Q: The target is an HPr family phosphocarrier protein from Acetobacteraceae: MSQDLFVRELRIVNRLGLHARAAAKLVTTAEGYEAETTVERAGNVVSALSIMGLMMLGAGEGETILVRSHGQQAREALEAVVALISDGFGERD

The starting nanobody, numbered sequentially along the chain, is: QVQLQESGGGLVQPGGSLRLSCAASGDVVRIYESGWYRQAPGHQRELVAVKSPSGSTTYTESVKGRFTISRDNARKMVYLQMNSLKPEDTAVYYCNAAIRRSGSPPEIFRTYWGQGTQVTVSS

Computed backbone of the complex, before any changes:
Amino acid sequence: MSQDLFVRELRIVNRLGLHARAAAKLVTTAEGYEAETTVERAGNVVSALSIMGLMMLGAGEGETILVRSHGQQAREALEAVVALISDGFGERD
Amino acid sequence: QVQLQESGGGLVQPGGSLRLSCAASGDVVRIYESGWYRQAPGHQRELVAVKSPSGSTTYTESVKGRFTISRDNARKMVYLQMNSLKPEDTAVYYCNAAIRRSGSPPEIFRTYWGQGTQVTVSS
Repeated sequence: MSQDLFVRELRIVNRLGLHARAAAKLVTTAEGYEAETTVERAGNVVSALSIMGLMMLGAGEGETILVRSHGQQAREALEAVVALISDGFGERD
Repeated sequence: QVQLQESGGGLVQPGGSLRLSCAASGDVVRIYESGWYRQAPGHQRELVAVKSPSGSTTYTESVKGRFTISRDNARKMVYLQMNSLKPEDTAVYYCNAAIRRSGSPPEIFRTYWGQGTQVTVSS
């Protein structure tokens, strides 16, 4: 069954960026949906289910990333990931 | 090094068919996510079809039911079968793929684009 692809460009807003704890939250959020979510920075694409990949991306405060979700729950997955990132991964800065 | 090379474009009458091919050459360990985009003169490049790592497909509404994306991982090929072509399908078609190279961490895929192939649909 064909699924829609949803894409959002986002800016990292928390001081520590996409570090280990933030990456773990992103993985937990993304894995709750029937969708394949990826994160891209500077031409590098990683799975949103890979803590190592997310950390290797090196996305720091103020940097732009592209998030894509594909699959049956792609819209819901993208919205949840966007909310997490926009909330700075829940980190007080 | 990785290169994407499209082929199969050309001139076709309305209602006709074409099959576009995209060959990934060089240091290609895996094609992770792949797709086709098109750009008509005076327009922005738009998505046509995407195939996810698991094989799920997404098509822009104007081509649903007429176009089919497929991938041959062993041959490192991505295809777009275009049926029932219309004049509004006239554009340069670009292959796009996220690809893992040897020596890269298994989590990292680089995005590549082909140079494009012209498809013209006219009587």

A: All structures and effects on binding here are computational judgments from a modelled interface, not measurements.

Q: What does Pro53→Ala do in the binder's CDR2, where the proline just grazes target Glu36?

A: Predicted binding is reduced, and no reliable pose emerges. Proline restricts the backbone, so it may help shape this loop. The starting design remains the parent, giving way only to a variant that scores above it.

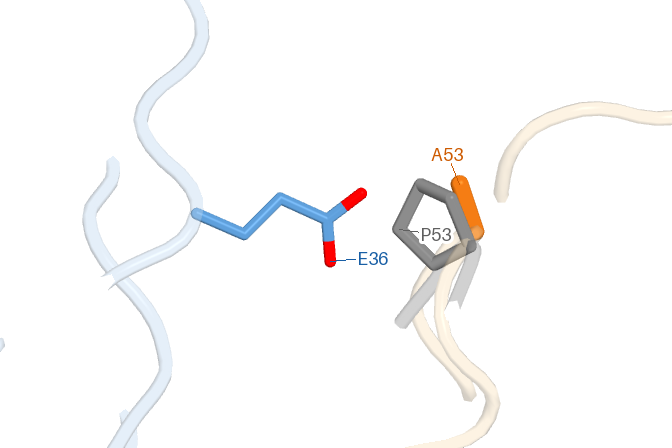
Pro53→Ala beside target Glu36, with the old side chain gray, the new one orange and target residues blue. Each close-up shows one of several predicted models, with close polar atoms joined by dashes; the text counts only contacts that most of the models share.

Q: And Thr57→Val? This CDR2 threonine lightly touches target Gln3 and His70.

A: Predicted binding is unchanged, so the parent stays. Valine still brushes Gln3. It has threonine's shape without the hydroxyl, which apparently contributes little here.

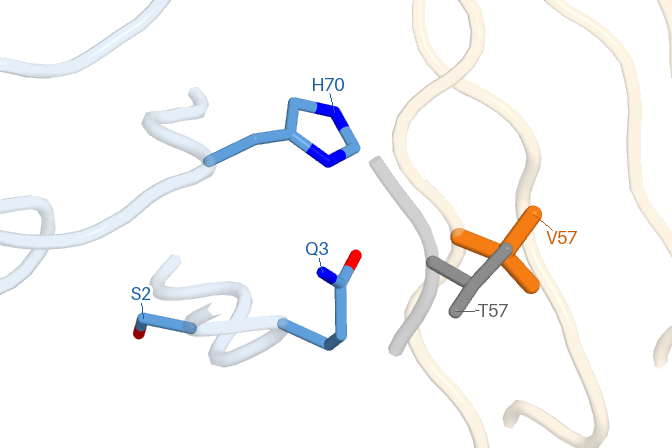
Thr57→Val with target Ser2, Gln3 and His70.

Q: What about Ser52→Thr/Tyr59→Val in CDR2? Ser52 hydrogen-bonds to target Glu36 and rests against His70, while Tyr59 has no consistent target contact.

A: The variant scores below the parent, and its placement is uncertain. Threonine's extra methyl might crowd the hydrogen bond, or losing the tyrosine might unsettle the binder itself.

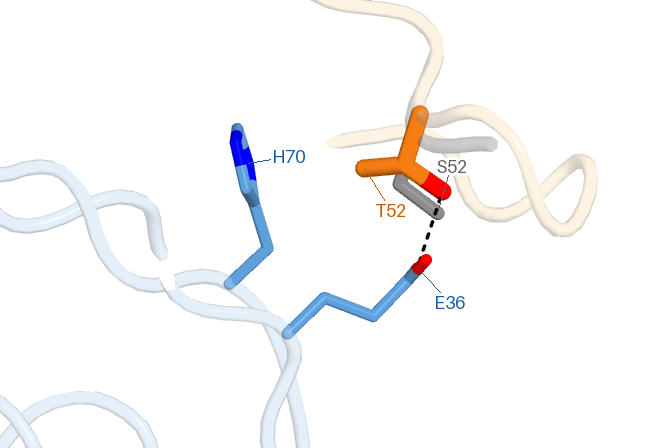
Ser52→Thr with target Glu36 and His70.

Q: Glu33 in CDR1 forms a salt bridge with target Arg68. How does Glu33→Gln fare?

A: Predicted binding is sharply reduced, with no dependable pose. Glutamine is similar in size but neutral. Losing the salt bridge may contribute, though one replacement cannot show that the charge is indispensable.

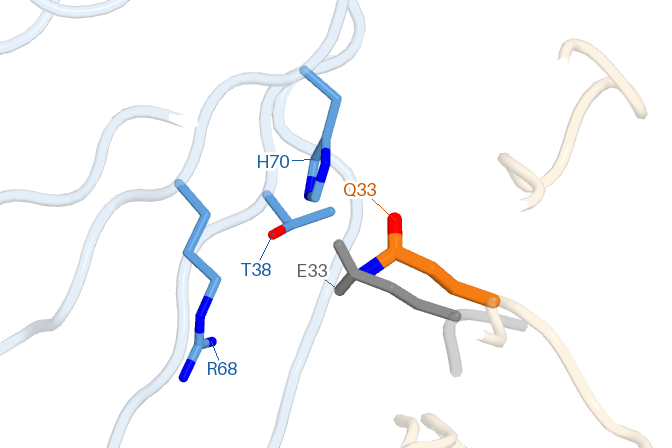
Glu33→Gln with target Thr38, Arg68 and His70.

Q: What happens with Pro53→Lys/Ser54→His/Phe109→Tyr/Arg110→Tyr? Pro53 grazes target Glu36, and Ser54 hydrogen-bonds to it. In CDR3, Phe109 pairs backbones with target Val45, and Arg110 hydrogen-bonds to Asn44.

A: It scores far below the parent and cannot be placed with confidence. Both contacting loops change at once, so no single replacement can be blamed.

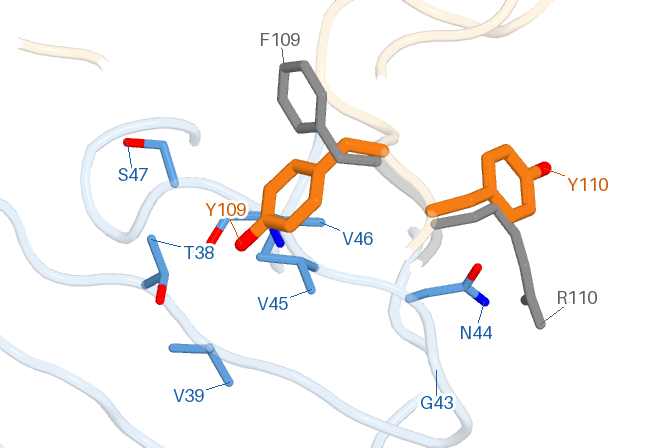
Phe109→Tyr/Arg110→Tyr laid onto the parent's pose, near target Gly43, Asn44 and Val45.

Q: How about Glu33→Ile/Thr111→Asn? Glu33 has its salt bridge to target Arg68, and Thr111 in CDR3 makes a backbone hydrogen bond with target Gly43.

A: Predicted binding is improved, and this becomes the parent. Asn111 keeps the backbone bond, hydrogen-bonds to target Glu40 and lies against Glu40 and Val45. Ile33 only grazes target His70, and some CDR2 hydrogen bonds disappear. The asparagine's contacts may outweigh these losses, but neither replacement is isolated.

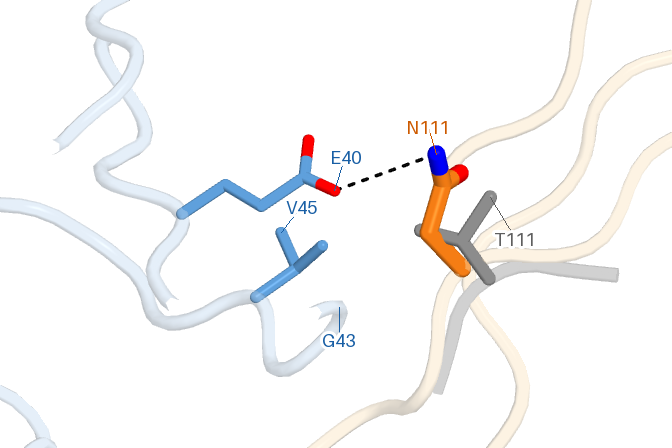
Thr111→Asn with target Glu40, Gly43 and Val45.

Q: Next is Val50→Gly/Thr58→Ser/Arg100→Glu/Asn111→Ser. In CDR2, Val50 touches target Leu5 and His70, and Thr58 touches Asp4 and Leu5. In CDR3, Arg100 has no steady partner, while Asn111 contacts target Glu40, Gly43 and Val45.

A: This scores above the parent and replaces it. Ser111 retains the hydrogen bonds to Glu40 and Gly43, Gly50 and Ser58 make only light contact, and Glu100 has none that lasts. Binder Leu47 now meets target Val7, and binder Ser52 settles against Glu36 and His70. Smaller side chains may let CDR2 sit closer, though the credit cannot be divided.

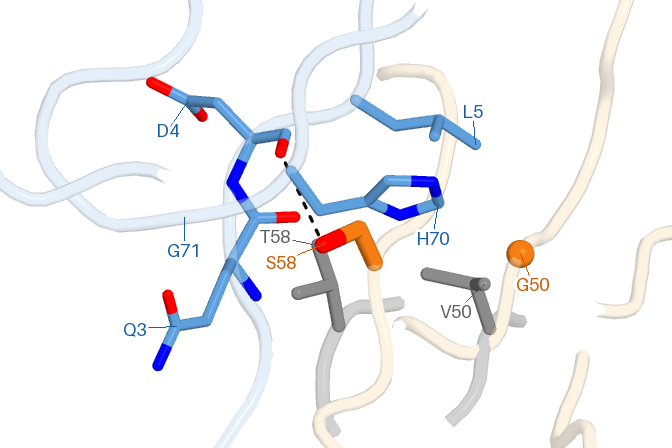
Thr58→Ser/Val50→Gly with target Asp4, Leu5, His70 and Gly71.

Q: Ile33 now brushes target Thr38, Val45 and Arg68. What does Ile33→Glu do?

A: It improves predicted binding and is carried forward. The restored glutamate hydrogen-bonds to target Thr38 and His70 and packs against both. Other models of this design also show the Arg68 salt bridge. A carboxylate seems to suit this polar patch better than a hydrocarbon.

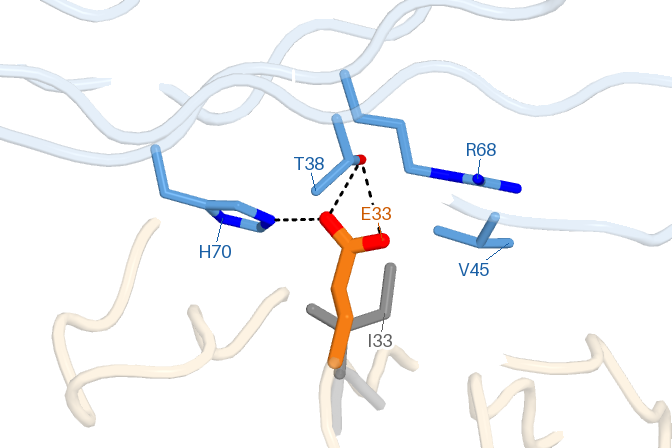
Ile33→Glu with target Thr38, Val45, Arg68 and His70.

Q: And Ser111→Thr, where the serine lies against target Gly43 and bonds to its backbone?

A: The variant scores level with the parent, so serine stays. Threonine keeps the backbone bond and adds packing with target Glu40 and Val45, to no evident benefit. Either small, neutral side chain appears to fit.

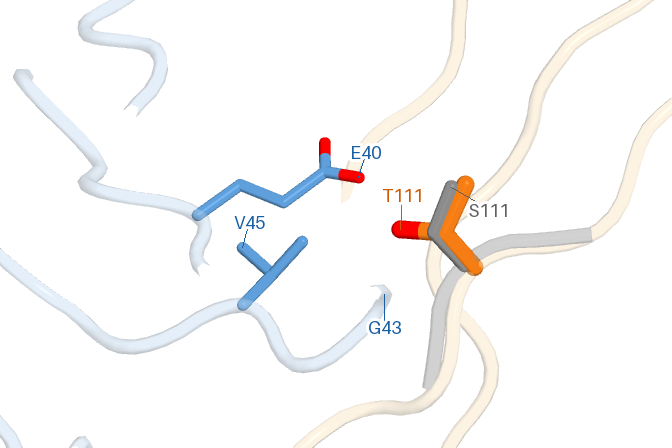
Ser111→Thr with target Glu40, Gly43 and Val45.

Q: What about Ser58→Asn? In current models, the serine sits against target Asp4 and Leu5.

A: Predicted binding is improved, making this the new parent. Asparagine packs against target Phe6 and His70 and hydrogen-bonds to the backbone of Gly71, while binder Leu47 also reaches Phe6. The longer amide side chain probably reaches a partner that serine bonds to poorly.

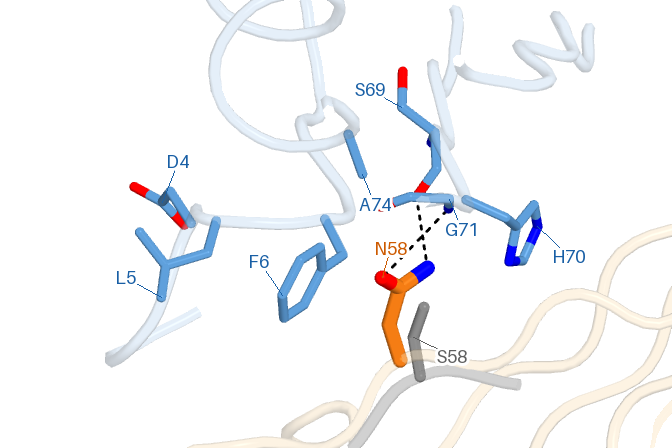
Ser58→Asn with target Phe6, His70 and Gly71.

Q: How does Tyr32→Lys/Lys51→Asp fare? Tyr32 in CDR1 skims target Thr38 and Ser47, and Lys51 in CDR2 skims His70.

A: Predicted binding is greatly reduced. Lys32 has no stable target contact, although the backbone of Asp51 hydrogen-bonds to His70. The contacts don't explain so large a drop; the original residues may support the binder's own loops.

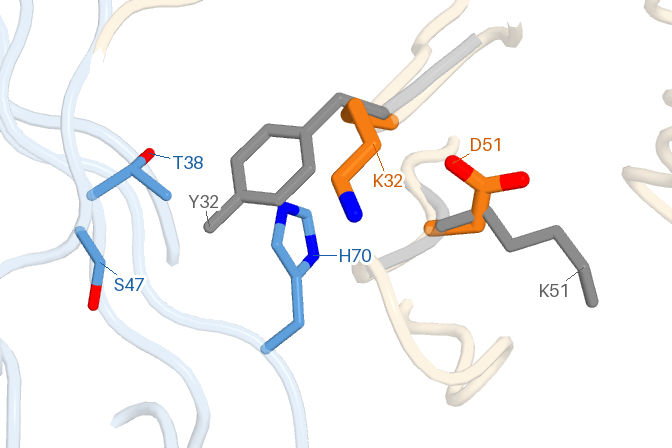
Lys51→Asp/Tyr32→Lys with target Thr38, Ser47 and His70.

Q: What of Ser111→Asp, at the position that pairs with the backbone of target Gly43?

A: It falls far below the parent. The backbone bond survives, but the aspartate puts a negative charge next to target Glu40. Contacts shift elsewhere too, with binder Asn96 losing its bond to target Arg68. Repulsion is the likely cause, since neutral serine, threonine and asparagine are all accommodated here.

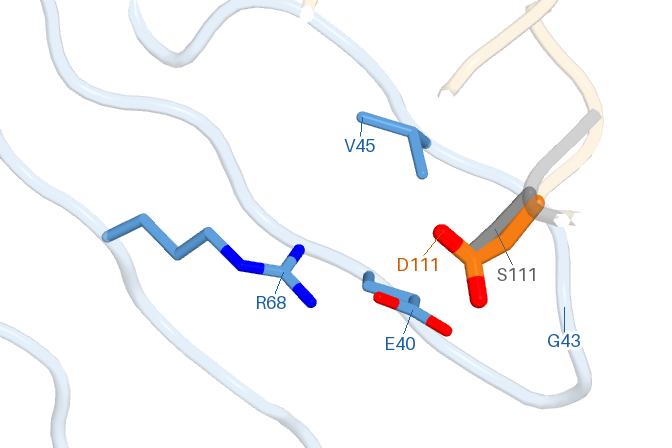
Ser111→Asp with target Glu40, Gly43, Val45 and Arg68.

Q: Ile108 in CDR3 nestles against target Asn44 and Met56. What does Ile108→Lys do?

A: Predicted binding is strongly reduced. Lysine finds no steady partner, binder Glu107 loses target Met52 and Gly53, and binder Glu33 loses its salt bridge. A charged side chain probably suits this methionine-rich surface poorly, loosening the loop's hold.

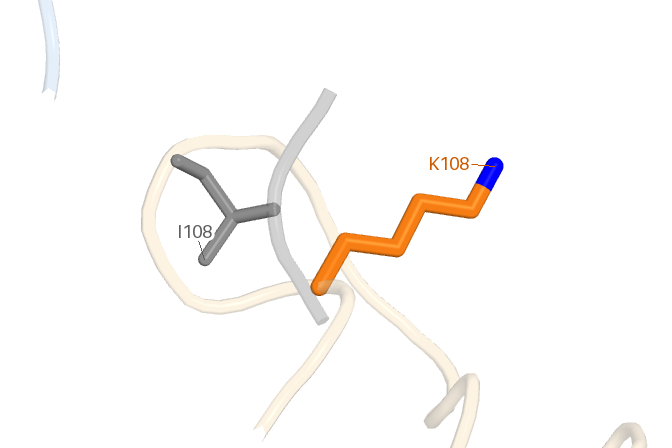
Ile108→Lys with the old binder laid onto the new pose, and no target residue close enough to draw.

Q: And Tyr32→Arg/Ser56→Tyr/Asn58→Tyr/Ile108→Leu? Tyr32 grazes target Thr38 and Ser47, and Ser56 in CDR2 grazes Glu36, His70 and Gly71. Asn58 bonds to target Gly71, and Ile108 touches Asn44 and Met56.

A: The variant scores far below the parent, and the pose shifts. Tyr56 packs widely around target Glu36 and His70, but Tyr58 lacks the Gly71 bond, Leu108 misses Met56 and Arg32 holds nothing steadily. Binder Glu33 loses target Thr38 and Arg68. The bulky tyrosines may displace the binder, though the other replacements could also contribute.

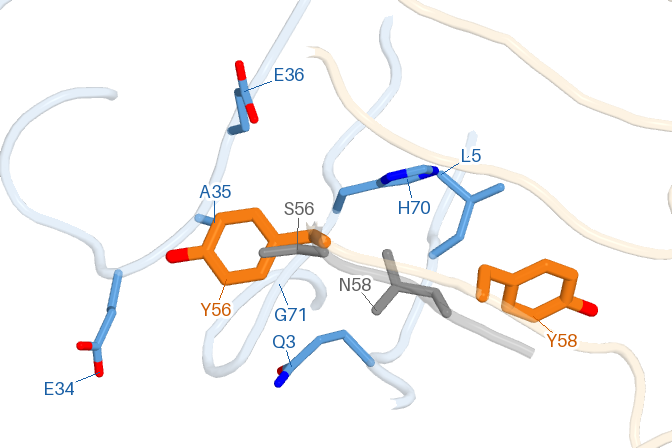
Ser56→Tyr/Asn58→Tyr with target Gln3, Leu5, Glu36, His70 and Gly71.

Q: What happens with Glu33→Ile/Gly50→Val/Pro53→Ser/Ser111→Thr? Glu33 engages target Thr38, Arg68 and His70. Gly50 brushes His70, Pro53 brushes Glu36, and Ser111 pairs with Gly43.

A: Predicted binding is much reduced, and no trustworthy pose is found. Thr111 alone makes no difference, whereas isoleucine at 33 and alanine at 53 each score below the residues now there. Losing the glutamate and the proline is therefore a plausible cause.

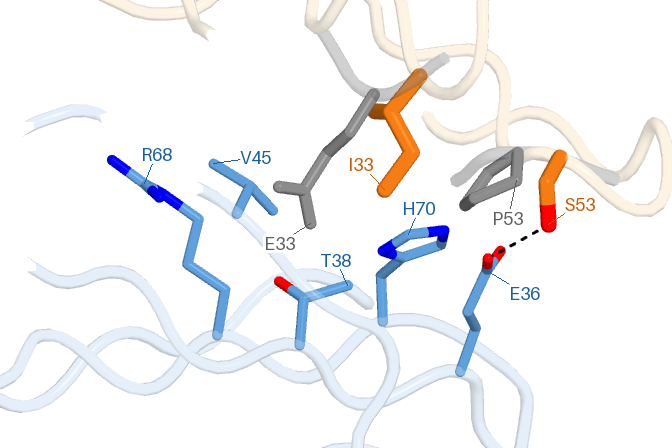
Glu33→Ile/Pro53→Ser with target Glu36, Thr38, Arg68 and His70.

Q: How about Ser56→Tyr/Ile108→Tyr/Phe109→Leu/Arg110→Thr? Ser56 lightly touches target Glu36, His70 and Gly71. Ile108 meets target Asn44 and Met56, Phe109 pairs with Val45, and Arg110 hydrogen-bonds to Asn44 and the Ala42 backbone.

A: This lands far below the parent, without a settled pose. Rewriting consecutive CDR3 residues may disrupt their pairing with the target strand, though Tyr56 could also be responsible.

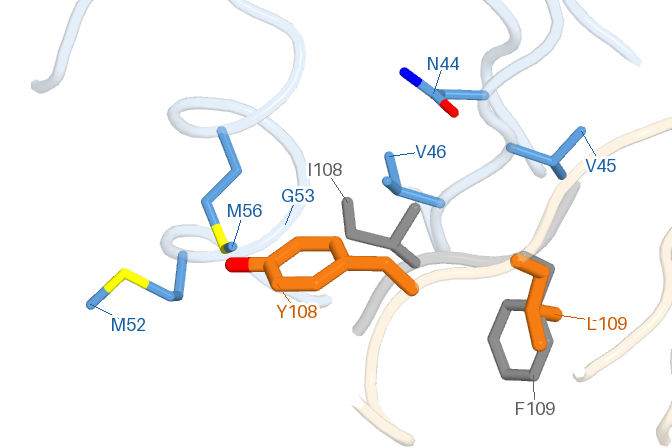
Ile108→Tyr/Phe109→Leu laid onto the parent's pose, near target Asn44, Val45 and Met56.

Q: Ser54 hydrogen-bonds to target Glu36 through both backbone and side chain. What does Ser54→Gly do?

A: Predicted binding is essentially unchanged, and the parent is kept. Glycine retains the backbone bond, which suggests the hydroxyl is dispensable. The bond from binder Asn96 to target Arg68 also drops out, at no apparent cost.

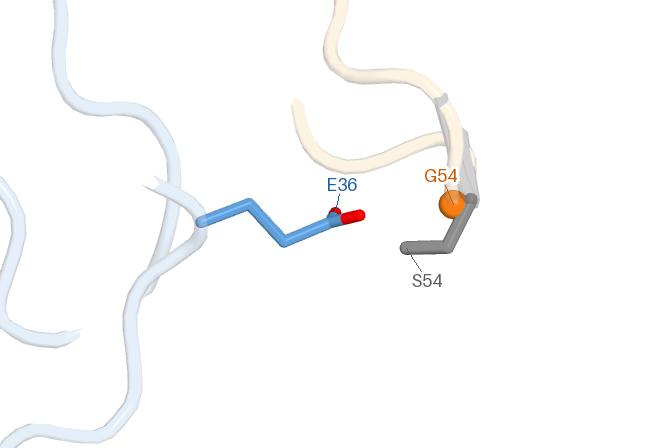
Ser54→Gly with target Glu36.

Q: And Asn96→Val/Phe109→Tyr in CDR3? Asn96 hydrogen-bonds to target Arg68, while Phe109 packs against Val45 and pairs with its backbone.

A: Predicted binding is reduced. Tyr109 keeps the Val45 contacts, but Val96 has no lasting partner, and binder Tyr37 also loses its bond to Arg68. Weaker polar support for that arginine may matter, although the tyrosine's effect is not isolated.

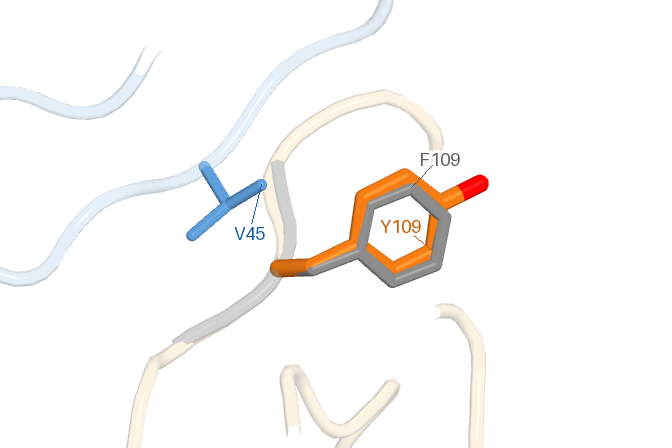
Phe109→Tyr with target Val45.

Q: What about Arg110→Lys? The arginine rests on target Gly43 and hydrogen-bonds to Asn44 and the Ala42 backbone.

A: It scores about the same as the parent and is not adopted. Lysine stays against Gly43 without those hydrogen bonds, while binder Arg45 and Leu47 gain contacts with target Met1 and Asp4. Either the arginine's bonds add little or the new contacts compensate.

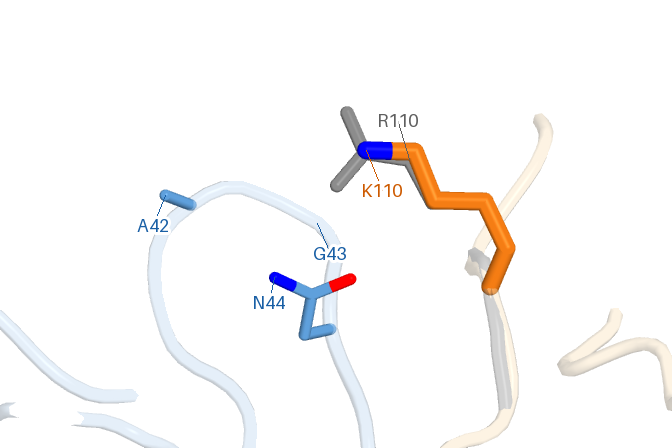
Arg110→Lys with target Ala42, Gly43 and Asn44.

Q: Which design is best overall?

A: The Ser58→Asn variant, which scores far above the start and has a confidently predicted interface. Its net replacements are Val50→Gly/Thr58→Asn/Arg100→Glu/Thr111→Ser, giving: QVQLQESGGGLVQPGGSLRLSCAASGDVVRIYESGWYRQAPGHQRELVAGKSPSGSTNYTESVKGRFTISRDNARKMVYLQMNSLKPEDTAVYYCNAAIERSGSPPEIFRSYWGQGTQVTVSS

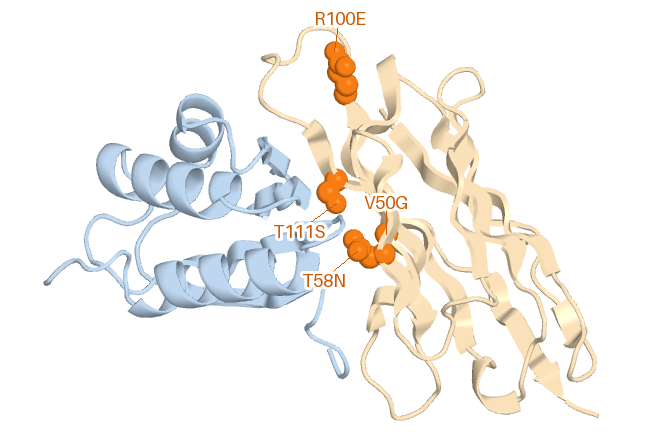
The whole final complex, target pale blue and binder pale orange, with side chains that differ from the start as orange spheres.

Q: What does this target want from a binder?

A: The predictions favor glutamate at binder position 33, facing target Thr38, Arg68 and His70, with binder Tyr37 and Asn96 also bonding to Arg68. In CDR2, they favor asparagine at 58 to reach target Gly71, proline at 53, and small residues at 52 and 54 beside target Glu36. Glycine at 50 accompanies a gain but is never tested alone.

In CDR3, the backbones of 109 and 111 pair with target Val45 and Gly43. Position 108 does best as hydrophobic isoleucine against target Met56, 110 accepts arginine or lysine, and 111 suits a small, neutral, polar side chain.

The predictions argue against a negative charge at 111 beside target Glu40, lysine at 108 and glutamine at 33. Tyrosines at 56 and 58 and replacements of Tyr32 also look risky, though that evidence comes only from combined changes.